User: The target is the saccharopine dehydrogenase related protein from Pediococcus argentinicus: MMTNVLIIGATGGMGTFTTQNLLKETDYKITVFVRTPSKLPTDISENDRVTVVQGDATKVVELKSAMDNQDIVYANLGPWLKTEMANSIIEAMRQKELHRLIWIGCLGVDDEVPGKFGEWNKETLVPDGYLATETGAVRLIEASDLNYTIIRPSWLSDEDEVDYEVTRQGDLLTGTEVSRKSVADFVTKLIQDPNQHEKESIGLNKPGTDGDKPSWY

The starting nanobody, numbered sequentially along its chain, is: QVQLVESGGGLVQAGGSLRLSCAVSGRSLSFFIVGWFRQAPGKEREFVAGIGPSGDKTYVADSAKGRFTISRDNAKNSVYLQMDSLKPEDTALYYCAADISWSRLGQLSPEDFRYWGQGTQVTVSS

Expert: All structures and binding effects here are computed predictions, untested by experiment.

User: Does W102Y+Y115T leave the nanobody's affinity intact?

Expert: No, predicted affinity drops, so the parent sequence stays. In the binder's CDR3, Y102 keeps the tryptophan's packing against target Y130, W155 and L156 and adds hydrogen bonds. But binder Y115 packs against and hydrogen-bonds to target D128, whereas the shorter threonine finds no lasting partner. That loss may explain the drop, though neither substitution is tested alone.

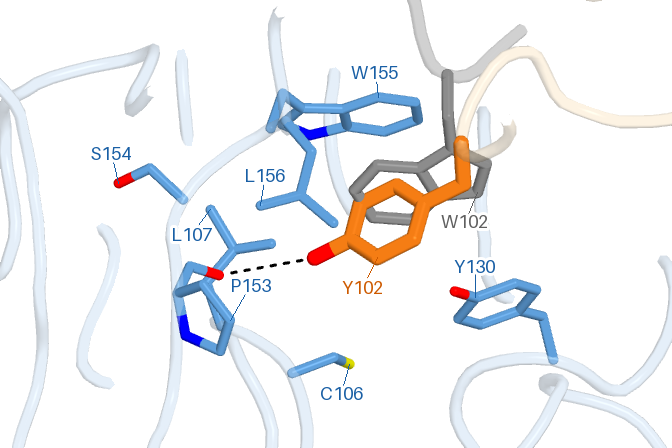
W102Y near target Y130, W155 and L156, with the old side chain gray, the new one orange and target residues blue. Here and below, any dashes link polar atoms that lie close in one sampled model; the text follows the consensus of the predictions, so the two can differ.

User: Does F32K+L105K impair binding to the target?

Expert: Yes, predicted binding is severely impaired. Binder F32 only grazes target D128, while L105 rests against target D158 and hydrogen-bonds to it through its backbone. Lysines might seem to suit these acidic neighbors, but the mutant has no reliable modeled placement, so its contacts cannot explain the loss.

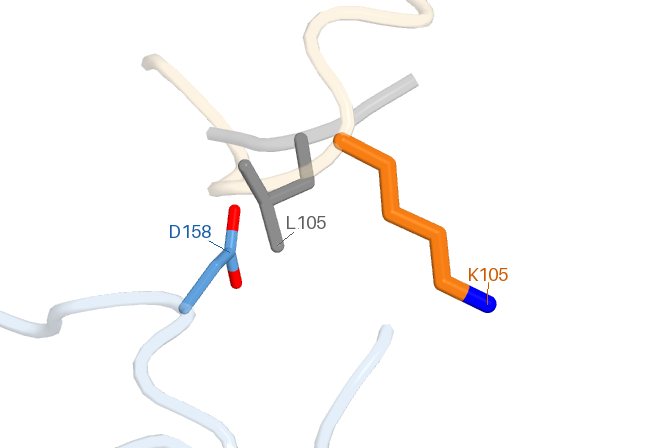
L105K beside target D158, with the mutant overlaid on the parent's pose.

User: Is the interaction likely to be reinforced by P53K+E111M?

Expert: No, it is predicted to be badly undermined. Binder P53, in CDR2, sits against target W216 and Y217, and binder E111 forms a salt bridge with target K39. The mutant cannot be placed with confidence. Plausibly, a flexible lysine fits the aromatic patch less well than compact proline, and methionine cannot replace the charge pair.

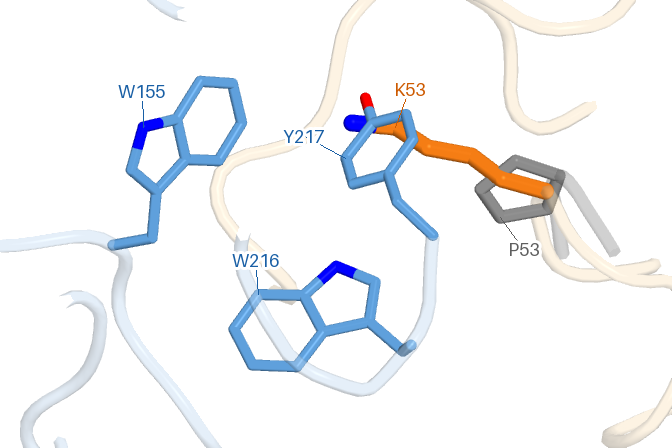
P53K near target W155, W216 and Y217, superimposed on the parent's pose.

User: Does affinity survive R27L+I100D?

Expert: No, predicted affinity falls sharply, with no dependable binding arrangement. In CDR1, binder R27 forms a salt bridge with target D128 and hydrogen-bonds to the backbone of target E123 and T124, which a leucine side chain cannot do. Binder I100 lies against target T124 and Y130, where aspartate would probably bury a charge. Either change could be responsible.

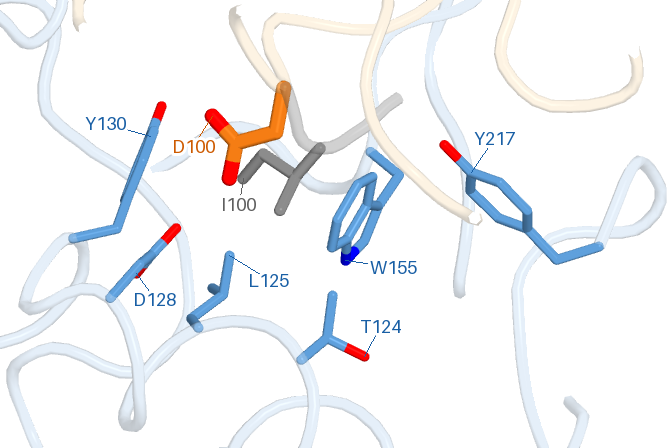
I100D among target T124, L125, D128 and Y130.

User: Does R27H+W102F impair binding?

Expert: Yes, modeled binding is far weaker, and the mutant's position is uncertain. Histidine is shorter than arginine and mostly neutral, so it probably cannot keep the salt bridge to target D128. Phenylalanine offers less surface than tryptophan to target Y130, W155 and L156. The starting design remains the parent sequence.

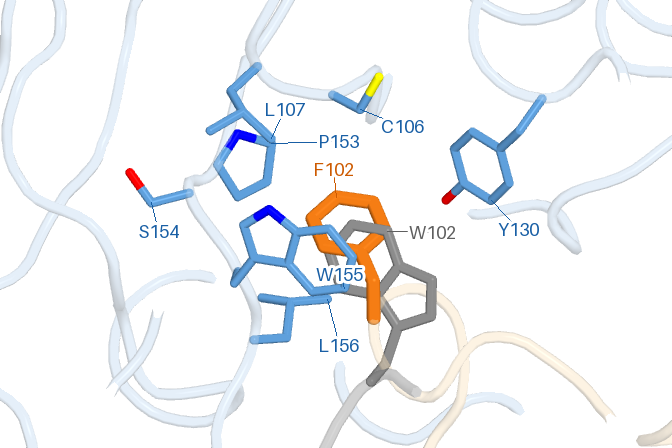
W102F beside target Y130, W155 and L156.

User: Is S54N+S109T likely to reinforce the interaction?

Expert: Yes, it is predicted to be reinforced, and this mutant becomes the parent sequence. Binder S54 hardly reaches target W216, but the longer asparagine hydrogen-bonds to that residue's backbone and packs against target Y217. Binder S101 also gains a hydrogen bond to W216, although binder W102 loses its packing with target W155. S109T merely gives up a glancing contact with target K39, so S54N is the likelier contributor, though it is not isolated.

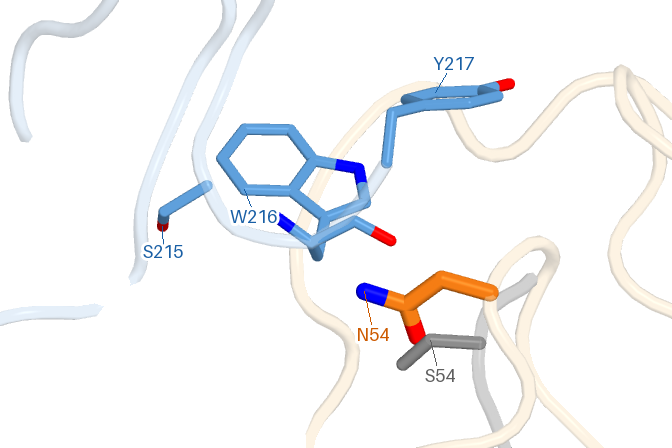
S54N beside target S215, W216 and Y217.

User: Does G52F+S103G leave affinity intact?

Expert: Predicted affinity actually increases, and both substitutions join the parent sequence. Binder G52 has no stable contact, whereas phenylalanine lays its ring against target W216. Neighboring binder N54 gains packing on W216 and hydrogen bonds to the backbone of target S215 and W216. In CDR3, glycine gives up the serine's packing on target L156 and hydrogen bond to target R180. The closer CDR2 fit may outweigh that loss, or glycine's flexibility may itself help.

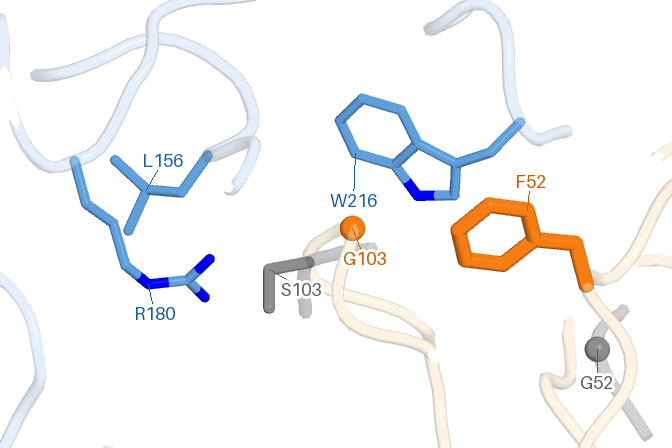
G52F+S103G with target L156, R180 and W216.

User: Does T58S+Q107G impair binding?

Expert: No, predicted binding is left intact. Neither binder position makes a lasting contact with the target before or after, which probably explains the tolerance. With no gain, the parent sequence is kept.

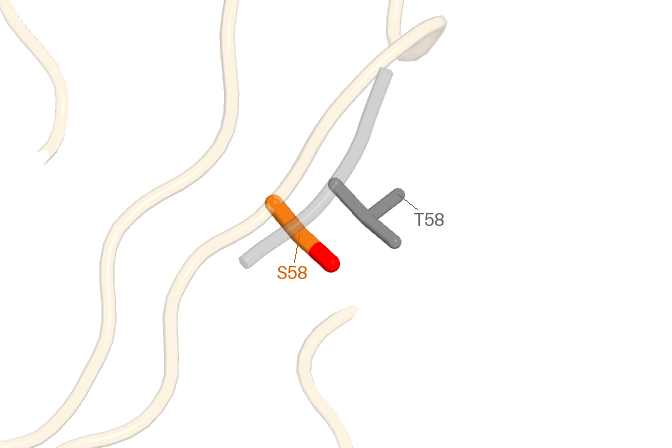
T58S, with no target residue close enough to draw.

User: Is the interaction likely to be reinforced by T58S+G106E?

Expert: No, it is expected to stay about as it is. Neither position engages the target steadily, even with glutamate's added length and charge. Binder W102 picks up packing against target L107 without evident benefit, and neither substitution is carried forward.

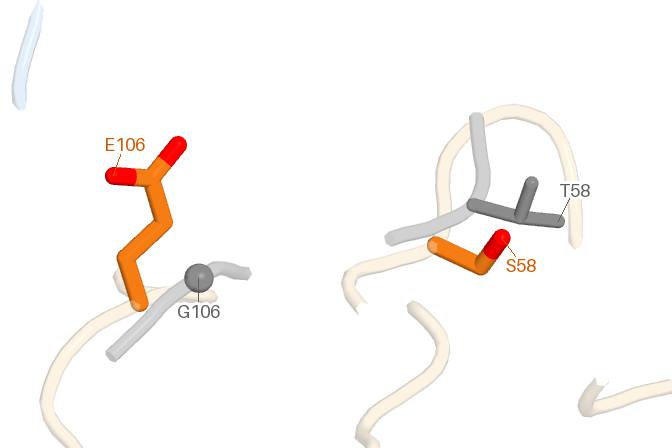
T58S+G106E, with no target residue near enough to show.

User: Does F31Y+G106E leave affinity intact?

Expert: Yes, predicted affinity is about the same, and the parent sequence stays. Like phenylalanine, binder Y31 lies against target E123 and T124 and makes a backbone hydrogen bond to target Y217. Its hydroxyl adds a hydrogen bond to E123, perhaps worth little because water competes for both groups. Binder E106 again finds no steady partner.

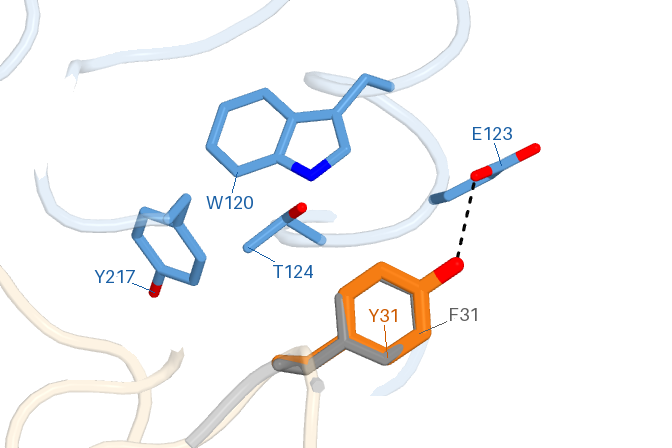
F31Y among target W120, E123, T124 and Y217.

User: Does F52P+S101K impair binding?

Expert: Yes, the predicted loss is large. Proline gives up most of binder F52's contact with target W216. Binder S101 hydrogen-bonds through its backbone to target W216 and Y217, and through its side chain to W216. Lysine loses these bonds and only brushes target E134, W155 and Y217, suggesting that it is too long for the site, though both changes may contribute.

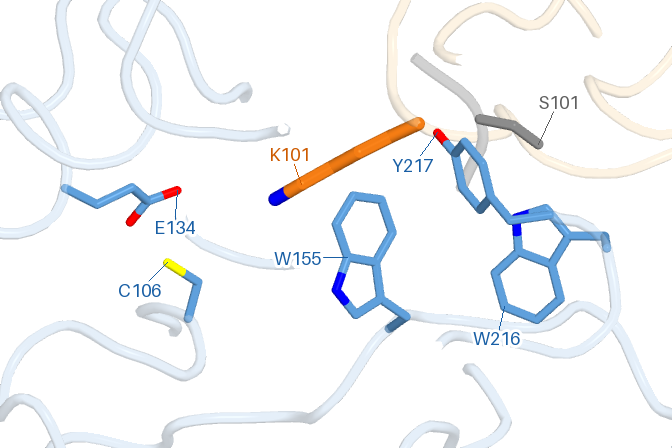
S101K near target E134, W155, W216 and Y217.

User: Is S101I+R114V likely to strengthen the interaction?

Expert: No, it is predicted to weaken it greatly. Isoleucine loses the serine's hydrogen bonds to target W216 and Y217 and lies against target P79 and Y130 instead. Valine keeps binder R114's packing on target W80 but loses its hydrogen bond to the backbone of target D128. Hydrophobic contact seems a poor replacement for these polar links.

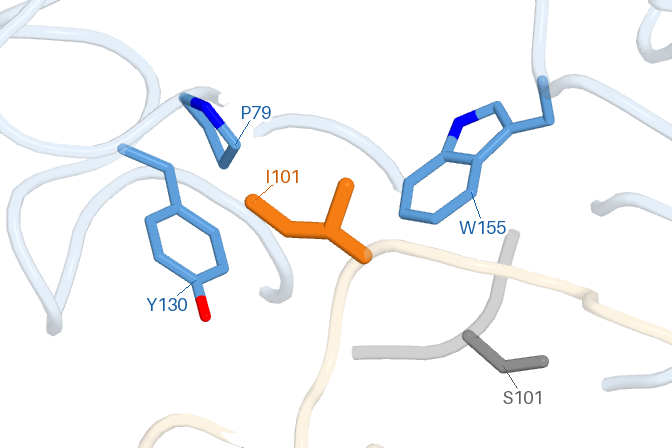
S101I near target P79, Y130 and W155, with the parent overlaid on the mutant's pose.

User: Is affinity preserved with F52E+S101R?

Expert: No, predicted affinity drops. Glutamate removes the ring resting on target W216 and brings a negative charge near target D158. Binder R101 forms a salt bridge with D158, packs against W216 and keeps the backbone bond to target Y217, but it loses the hydrogen bonds to W216 and approaches the positively charged target R180. The new charge pair apparently cannot cover these costs.

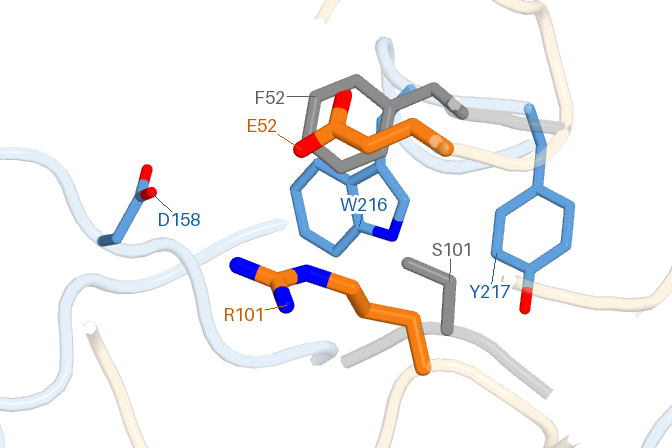
F52E+S101R with target D158, W216 and Y217.

User: Does F31I+R104S impair binding?

Expert: Yes, modeled binding is impaired. Isoleucine keeps the backbone bond to target Y217 but loses the ring's packing against target E123 and T124. Serine trades binder R104's packing on target D158 and R180 for hydrogen bonds to them, and binder W102 loses contact with target L156. Reduced packing is a plausible cause, with each substitution's share unknown.

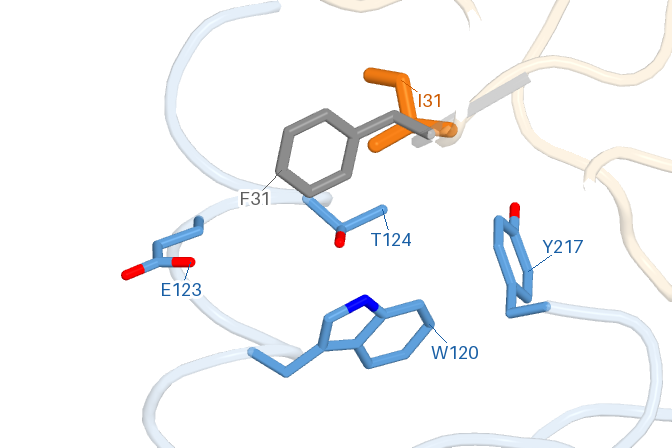
F31I among target W120, E123, T124 and Y217.

User: Is the interaction likely to be reinforced by R27M+S101T?

Expert: No, it is predicted to be strongly undermined. Methionine still touches target P127 but loses arginine's salt bridge to target D128 and its hydrogen bonds to the backbone of target E123 and T124. Threonine retains the backbone bonds to target W216 and Y217, yet serine's side-chain bond to W216 disappears, as does binder P53's packing there. Even this conservative change may matter, but R27M could account for much of the loss.

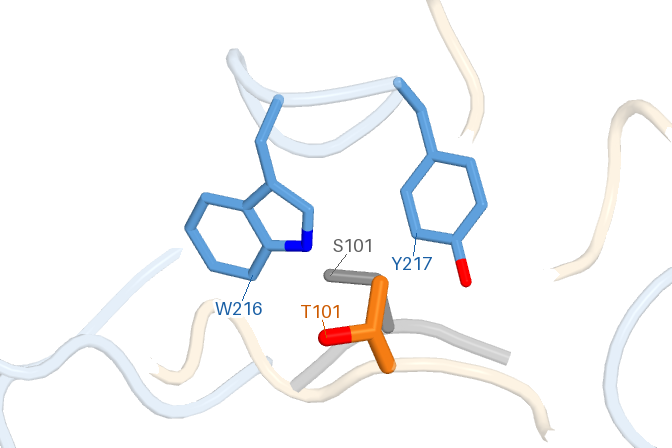
S101T beside target W216 and Y217.

User: Which design comes out best, and what does this target want from a binder?

Expert: The best carries G52F+S54N+S103G+S109T and is predicted to bind far better than the starting nanobody, with a confidently modeled interface.

Its sequence is: QVQLVESGGGLVQAGGSLRLSCAVSGRSLSFFIVGWFRQAPGKEREFVAGIFPNGDKTYVADSAKGRFTISRDNAKNSVYLQMDSLKPEDTALYYCAADISWGRLGQLTPEDFRYWGQGTQVTVSS

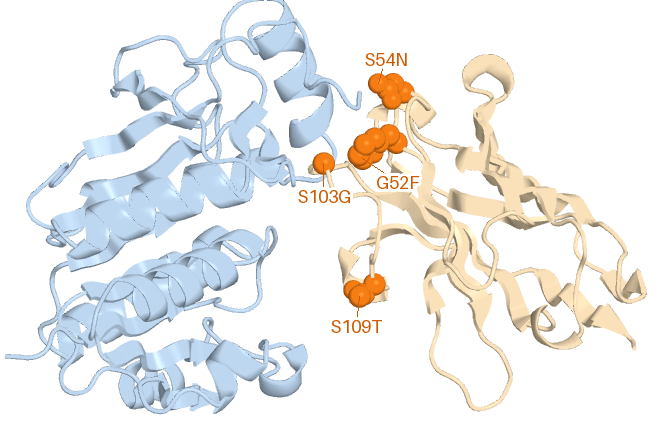
The whole final complex, with the target pale blue, the binder pale orange and side chains that differ from the start as orange spheres.

The predictions favor a close fit around target W216 and Y217, supplied by the binder's aromatic F52, compact P53, hydrogen-bonding N54 and small, polar S101. Along target E123 to Y130, they favor the binder's positively charged R27, an aromatic ring at 31, hydrophobic I100, and R114 and Y115 for hydrogen bonds to target D128. Binder W102 provides a broad ring against target L125, W155 and L156, while binder R104 lies along target D158 and R180. Binder positions 58, 106 and 107 tolerate the changes tried.

Because the substitutions come in pairs, these individual preferences are inferences. Together, the predictions argue against enlarging binder S101, replacing R27, putting charges at 52, 53 or 100, or removing the aromatic rings that rest on the target.